The target is a bacterial TNase-like domain-containing protein, possibly a single domain of it: MEVLNENVSPESVPETLEEYQKGVVTYVVDGDTFDVELENGQTERVRPILVDAPEICHKSSPSDCEVEPYGDEATDFTRELLDGETVYLEQDVSERDRYDRLLAYVYLEDGRMYQELILEEGLAKIAVYEPDTKYQAHLEEFEQTAKDEQINLWSIPGAAGE

The starting design is an 82-residue minibinder: SFEAFLKSLSLEELKEYLHELQNLRDYYINKAEKAEAAGDNPAAEAYLEGIIQTLMPMIKVTKQIQKEKEAAAAASGEGANQ

Structure prediction before any mutation:
Amino acid sequence: MEVLNENVSPESVPETLEEYQKGVVTYVVDGDTFDVELENGQTERVRPILVDAPEICHKSSPSDCEVEPYGDEATDFTRELLDGETVYLEQDVSERDRYDRLLAYVYLEDGRMYQELILEEGLAKIAVYEPDTKYQAHLEEFEQTAKDEQINLWSIPGAAGE
Amino acid sequence: SFEAFLKSLSLEELKEYLHELQNLRDYYINKAEKAEAAGDNPAAEAYLEGIIQTLMPMIKVTKQIQKEKEAAAAASGEGANQ
């Protein structure tokens, strides 16, 4: 009997998504932070697991804030993809970080995972915070594709350096 | 006054202002995390103070948003009286 324990990619069938928390993205902060209004009417600030997008500056940011390369591009990508859209939130081990932000793998209605899309576009990097590593190996493949194609973040000299 | 400023804003402008306060809070959170990882406790404490300074404005904006929603509901005749 073959054991299915390869966690290479998440299930993307609609019935599987209905098991996760559902909500609508109401505000995009940047490529790794956005607000979701859940079905219970509560708004949660969501931090996608395993990705770190370049920082941007907002009107409220202190005057010494510096926009990181591709920060605006990552934010625009995220707004185009998620703003106003229904998403499904899969929890890993941790429900929240110590600042009470909701940690999740984020899915669109068509089953695509947000982390896959932004990593493959070269607009975020893998960021690992134990114990939330369920899809780490899977998502590293999407990041590697962006590295191999040298797109966006990976087009910067020295970006792939160890 | 800050309350007078908030009363001058539309509901949409209030929501936008709340988002800016939340963004500022997140900025300080990210800075505090980096300072802690670097062992720079004075910097981490300064960024935590930044987080704290956002709390009262966020409470006041949230209360003003609630007042605006209640005023809109009363004007439409929905659900205010018993």

The site combines a strand surface, carrying target Tyr27 and Arg45, with loops that include His58 to Cys65 and Arg98 to Arg101. The binder initially engages it through helix 2, where Asn23 hydrogen-bonds to target Tyr27, Arg45 and His58, and Asp26 forms a salt bridge with Arg45.

All structures and outcomes here are predictions, with no measured affinities behind them. Each variant is built from, and compared with, the best design so far, called the reference. Substitutions are always in the binder.

## Variant 1: position 19

His19→Arg scores above the starting design and becomes the reference. Both side chains rest against target Tyr27, so the contacts leave the gain unexplained.

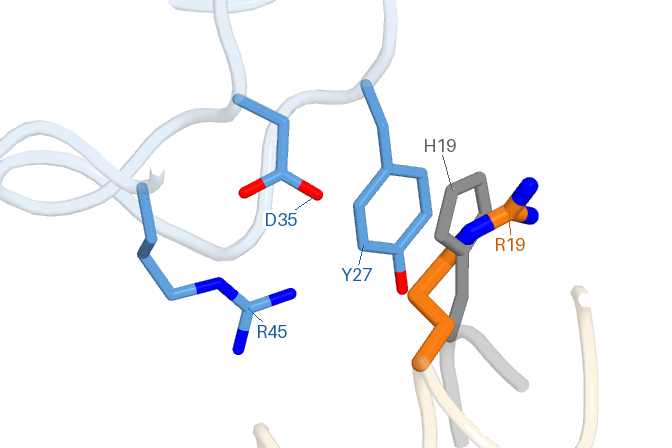
His19→Arg near target Tyr27, Asp35 and Arg45, with the old side chain gray, the new one orange and target residues blue. Here and below, any dashes link polar atoms that lie close in one sampled model; only those that persist from model to model count as bonds in the text.

## Variant 2: positions 22, 25 and 29

Gln22→Asn, Arg25→Asp and Ile29→Phe together score far below the reference and are dropped. In the reference, binder Gln22 lies against target Arg45, while binder Arg25 hydrogen-bonds to the backbone of target Tyr99 and Ile29 packs against that tyrosine. The variant cannot be placed reliably on the target. Shorter side chains, reversed charge or added bulk could each be responsible.

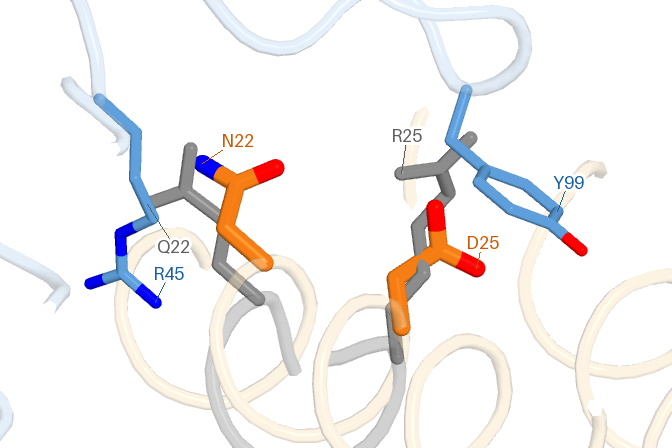
Gln22→Asn and Arg25→Asp, overlaid on the earlier pose, with target Arg45 and Tyr99.

## Variant 3: positions 16, 23 and 25

With Glu16→Gln, Asn23→Leu and Arg25→Phe, the design is expected to be a much weaker binder, so the reference stays. The original residues supply, respectively, a salt bridge to target Lys59, hydrogen bonds to target Tyr27 and Arg45, and a hydrogen bond to the Tyr99 backbone. No trustworthy binding arrangement emerges. The replacements lack the charge or polar groups for those interactions, which is a plausible cause.

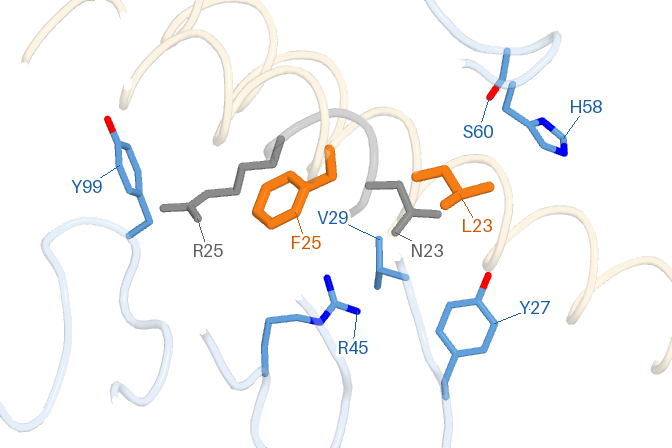
Asn23→Leu and Arg25→Phe with target Tyr27, Arg45, His58 and Tyr99.

## Variant 4: positions 32, 52 and 67

Ala32→Phe, Ile52→Phe and Lys67→Glu score above the reference, and all three are carried forward. Binder Ala32 only grazes target Tyr99, and Phe32 brushes Arg98 as well. Positions 52 and 67, on helix 3, make no lasting contact. Elsewhere, binder Asp26 gains a salt bridge with target Arg101, while binder Glu33 loses its contacts with Arg101 and Tyr99 and its proximity to the similarly charged Asp97. Better charge pairing may help, but no single substitution can be credited.

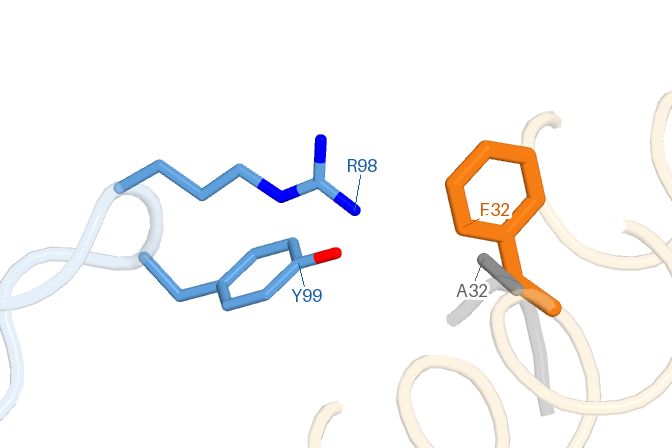
Ala32→Phe beside target Arg98 and Tyr99.

## Variant 5: positions 23, 25 and 26

The combination of Asn23→Gln, Arg25→Glu and Asp26→Ser scores below the reference and is set aside. Binder Gln23 keeps the hydrogen bond to target Tyr27 but swaps Arg45 for Ser60. Binder Glu25 turns a close approach of like charges into a salt bridge with Arg45, while Ser26 trades the bridges to target Arg45 and Arg101 for a hydrogen bond to Asp30. Binder Glu20 also loses much of its hold on Ser60. The new interactions apparently do not repay those losses.

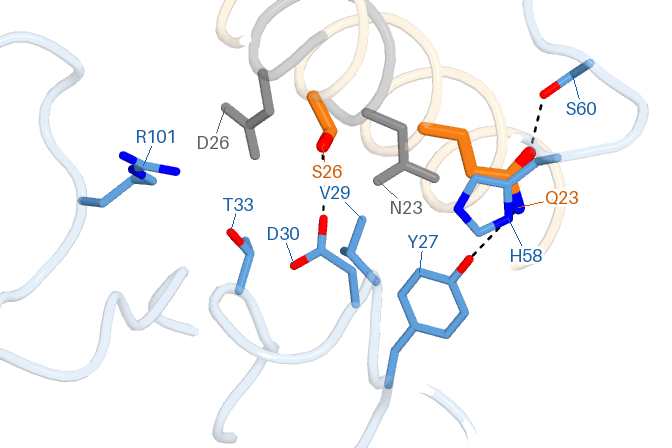
Asn23→Gln and Asp26→Ser with target Tyr27, Asp30, His58, Ser60 and Arg101.

## Variant 6: positions 16 and 19

Glu16→Asp with Arg19→Met is expected to give a weaker binder, and neither is kept. The shorter Asp16 loses a faint contact with target Lys59, while Met19 still lies against target Tyr27. These small differences do not reveal which substitution matters.

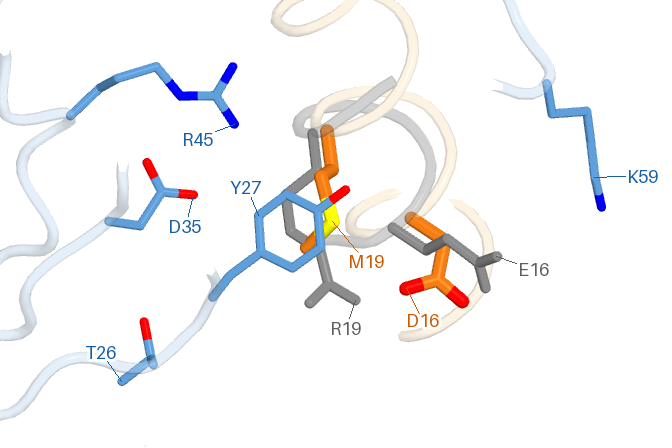
Arg19→Met and Glu16→Asp with target Tyr27, Asp35, Arg45 and Lys59.

## Variant 7: position 8

Ser8→Thr scores level with the reference, which stays. Neither residue at this helix 1 position engages the target consistently.

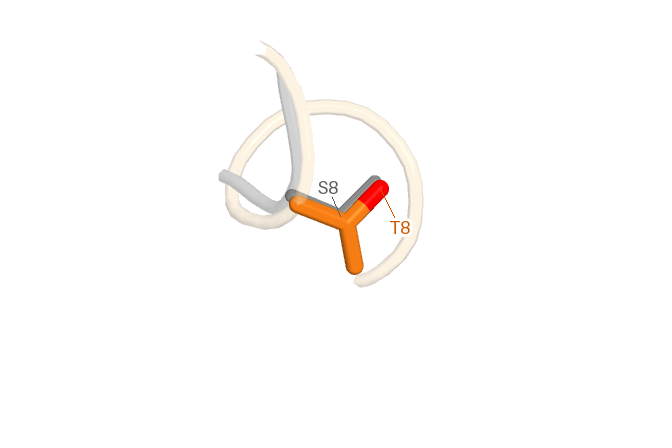
Ser8→Thr, with no target residue near enough to draw.

## Variant 8: positions 19, 20 and 45

Combining Arg19→His, Glu20→Trp and Glu45→Lys gives a variant that scores far below the reference and is discarded. Beforehand, binder Arg19 contacts target Tyr27, binder Glu20 hydrogen-bonds to the side chain and backbone of target Ser60, and binder Glu45 has no regular partner. The variant's placement is too uncertain to interpret. Tryptophan may fit poorly against the Ser60 loop, but this variant also undoes the earlier gain at position 19.

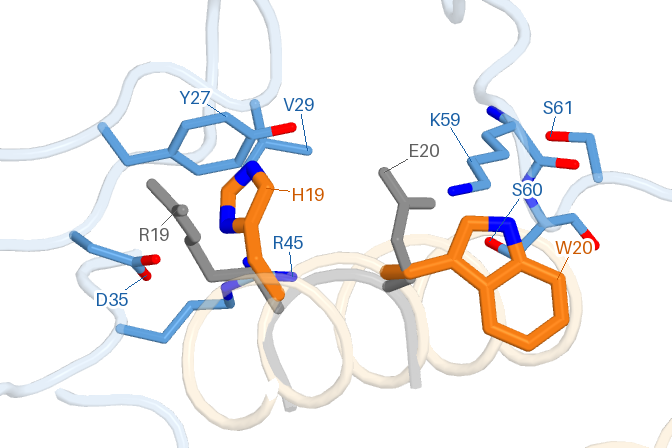
Glu20→Trp and Arg19→His, overlaid on the earlier pose, with target Tyr27, Lys59 and Ser60.

## Variant 9: positions 48 and 65

Leu48→Glu and Ile65→Val are expected to make a much stronger binder, which becomes the reference. Leu48 has no stable target contact, whereas Glu48 forms a salt bridge with target Arg98. Position 65 stays out of the interface. Binder Phe52 now packs against target Arg98 and Tyr99, and binder Asn30 moves its hydrogen bond from target Glu55 to Glu68. Fuller engagement of helix 3 is a likely explanation, although neither substitution is tested alone.

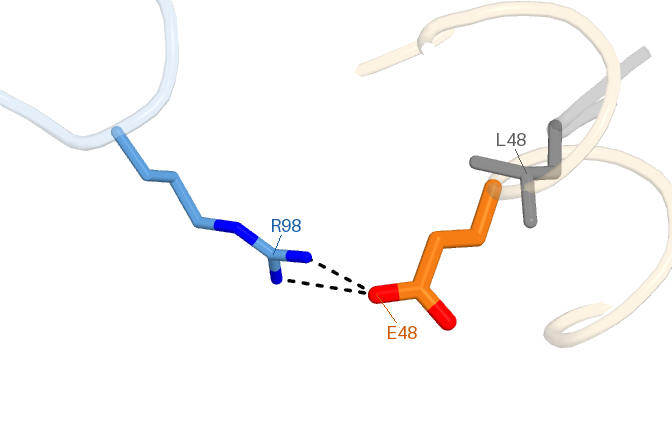
Leu48→Glu beside target Arg98.

## Variant 10: positions 26 and 34

Asp26→Met plus Lys34→Ile scores far below the reference and goes no further. Met26 reaches target Val29 and Thr33 but gives up the salt bridges to Arg45 and Arg101. Ile34 loses the bridge to target Glu68 and finds nothing in return. Hydrophobic contact appears to be a poor replacement for charge pairing here.

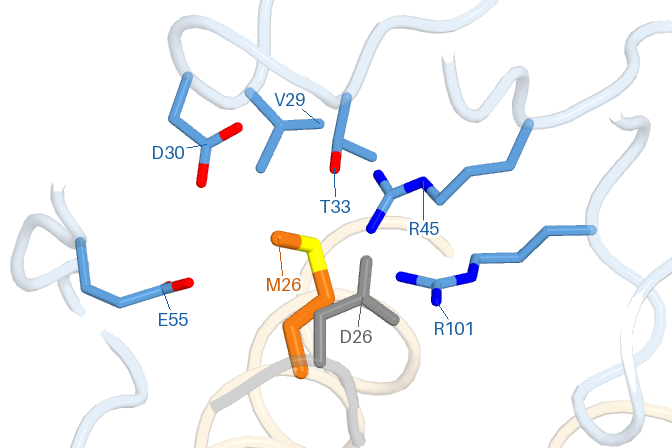
Asp26→Met with target Val29, Thr33, Arg45 and Arg101.

## Variant 11: positions 8, 20 and 32

Ser8→Thr, Glu20→Asp and Phe32→Leu leave predicted binding about unchanged and are not adopted. Asp20 loses some hydrogen bonding to target Ser60 but stays against it and adds a salt bridge to Lys59, possibly an even trade. Leu32 only skims target Tyr99, and Thr8 again has no consistent contact.

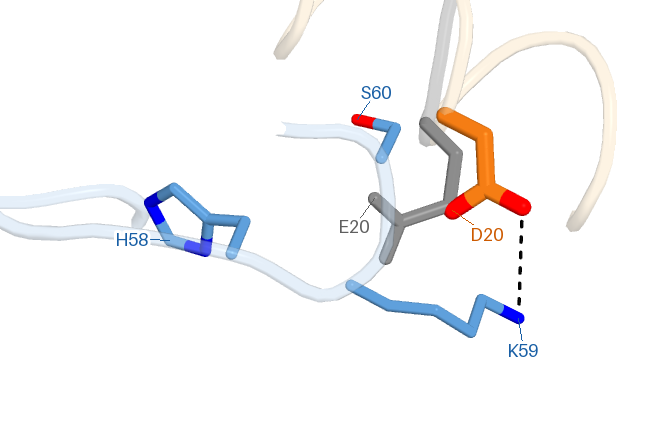
Glu20→Asp with target His58, Lys59 and Ser60.

## Variant 12: position 51

Ile51→Trp alone scores far below the reference, so isoleucine stays. Both residues contact target Tyr99, but with tryptophan present, binder Phe52 loses its packing against Arg98 and Tyr99. The large indole probably keeps its neighbor from settling onto the loop.

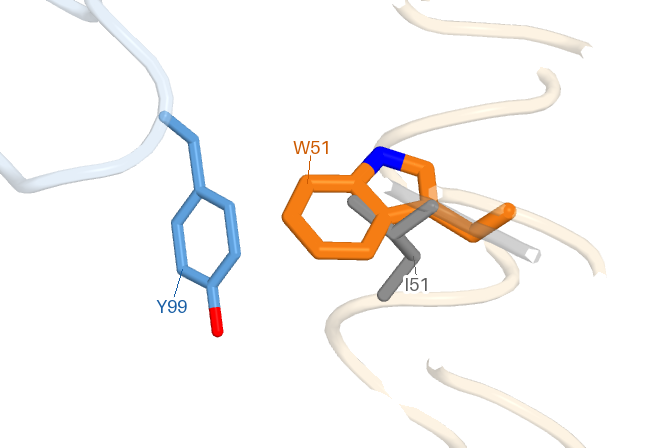
Ile51→Trp beside target Tyr99.

## Variant 13: positions 19 and 32

Arg19→Lys and Phe32→Tyr score on a par with the reference, which is retained. Lysine preserves the packing against target Tyr27, and Tyr32 touches target Arg98 and Tyr99 as lightly as phenylalanine does.

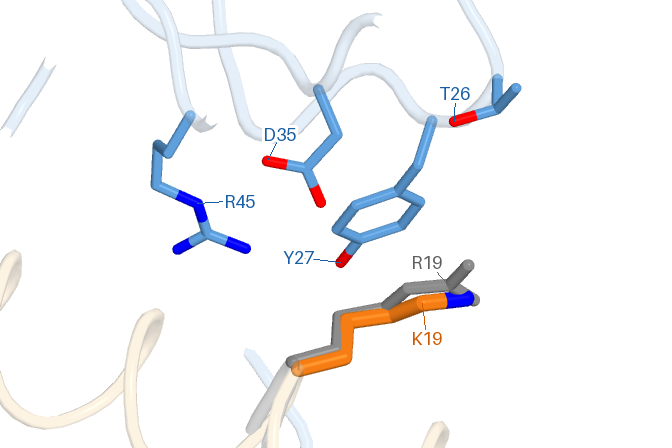
Arg19→Lys with target Thr26, Tyr27, Asp35 and Arg45.

## Variant 14: positions 20 and 48

With Glu20→Asp and Glu48→Ile, the binder is expected to be neither stronger nor weaker, and the reference holds. Asp20 again exchanges some hydrogen bonding to target Ser60 for a bridge to Lys59. Ile48 replaces the salt bridge to target Arg98 with packing against Arg98 and Tyr99. This suggests the bridge is dispensable if position 48 still reaches that loop.

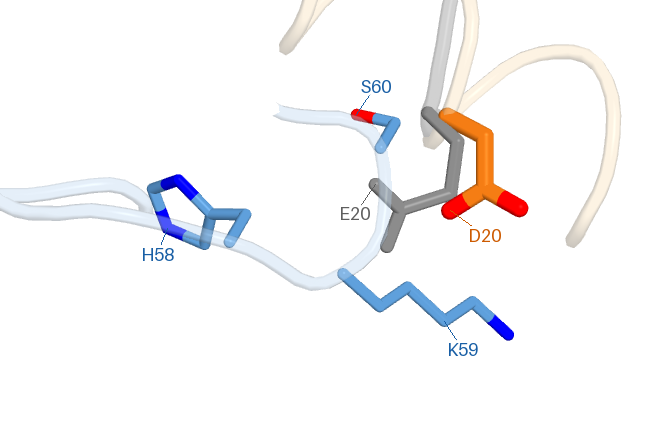
Glu20→Asp beside target His58, Lys59 and Ser60.

## Variant 15: position 33

Glu33→Tyr scores about the same as the reference and is not kept. A hydrogen bond to target Tyr129 gives way to aromatic packing against Tyr99 and Tyr129, apparently of similar value.

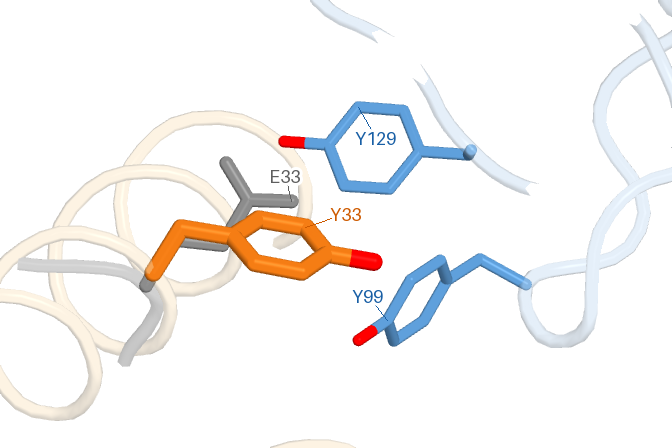
Glu33→Tyr with target Tyr99 and Tyr129.

## Variant 16: position 19

Arg19→Val makes little difference to expected binding, and arginine remains. Valine still contacts target Tyr27, though binder Lys63 loses its salt bridge with target Asp100. Positive charge at position 19 therefore seems unnecessary in this background.

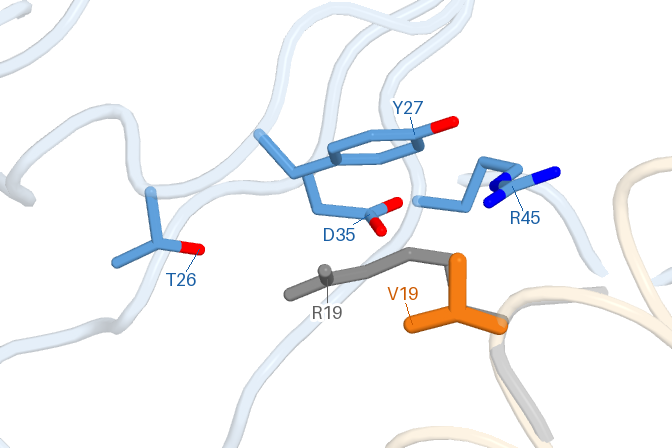
Arg19→Val with target Thr26, Tyr27, Asp35 and Arg45.

## Variant 17: positions 23, 34 and 63

Asn23→Asp, Lys34→Arg and Lys63→Glu score roughly even with the reference and do not replace it. Asp23 keeps the hydrogen bond to target Tyr27 and forms a salt bridge with Arg45, while Arg34 pairs with target Asp52 as well as Glu68. On the other hand, Glu63 turns the bridge with target Asp100 into a meeting of like charges, and binder Glu33 now sits near the acidic Asp52. Binder Glu20 trades some contact with target Ser60 for a bridge to Lys59. Gains and losses may cancel.

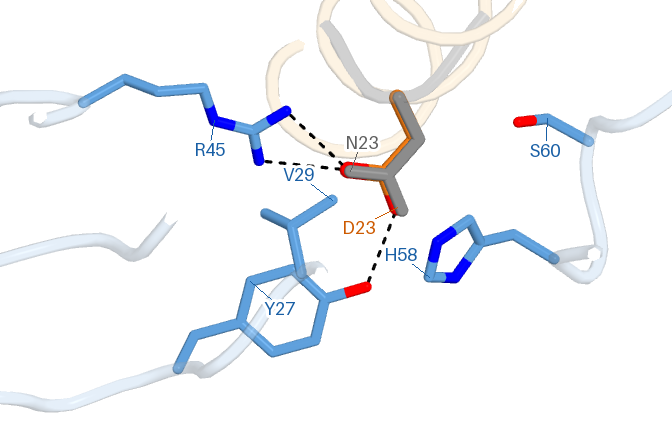
Asn23→Asp with target Tyr27, Arg45, His58 and Ser60.

## The resulting design

Variant 9 is the best overall and scores far above the start, with a confidently predicted interface. It carries His19→Arg, Ala32→Phe, Leu48→Glu, Ile52→Phe, Ile65→Val and Lys67→Glu.

Its sequence is: SFEAFLKSLSLEELKEYLRELQNLRDYYINKFEKAEAAGDNPAAEAYEEGIFQTLMPMIKVTKQVQEEKEAAAAASGEGANQ

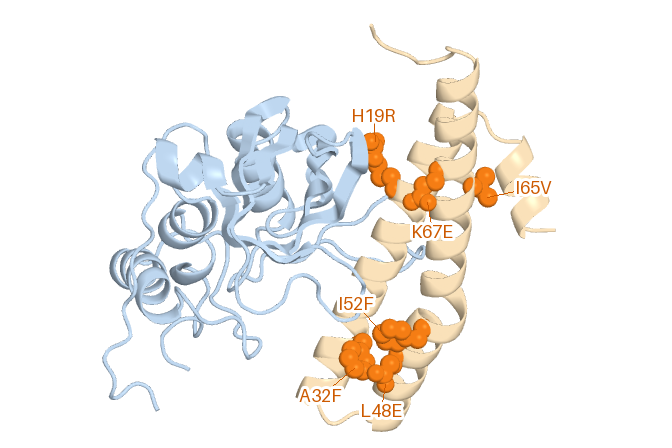
The final complex, with the target pale blue, the binder pale orange and side chains that differ from the start as orange spheres.

On binder helix 2, the predictions favor a largely polar face. That means an acid at 20 for the target's Ser60 loop, Asn or Asp at 23 for target Tyr27 and Arg45, Asp at 26 for Arg45 and Arg101, and Lys or Arg at 34 for Glu68. Position 19 covers target Tyr27, where Arg scores above His, and Lys or Val serves about as well as Arg.

Around target Arg98 and Tyr99, the predictions favor close packing by binder Ile29, Ile51, Phe52 and Met56, supported by Glu or Ile at 48. Binder positions 32 and 33 tolerate some variety. The clearest thing to avoid is tryptophan's bulk at 51. The predictions also disfavor hydrophobic replacements at 20, 23, 26 and 34, and the removal of Arg25 despite its positively charged neighbors on the target, although that evidence comes only from combined substitutions.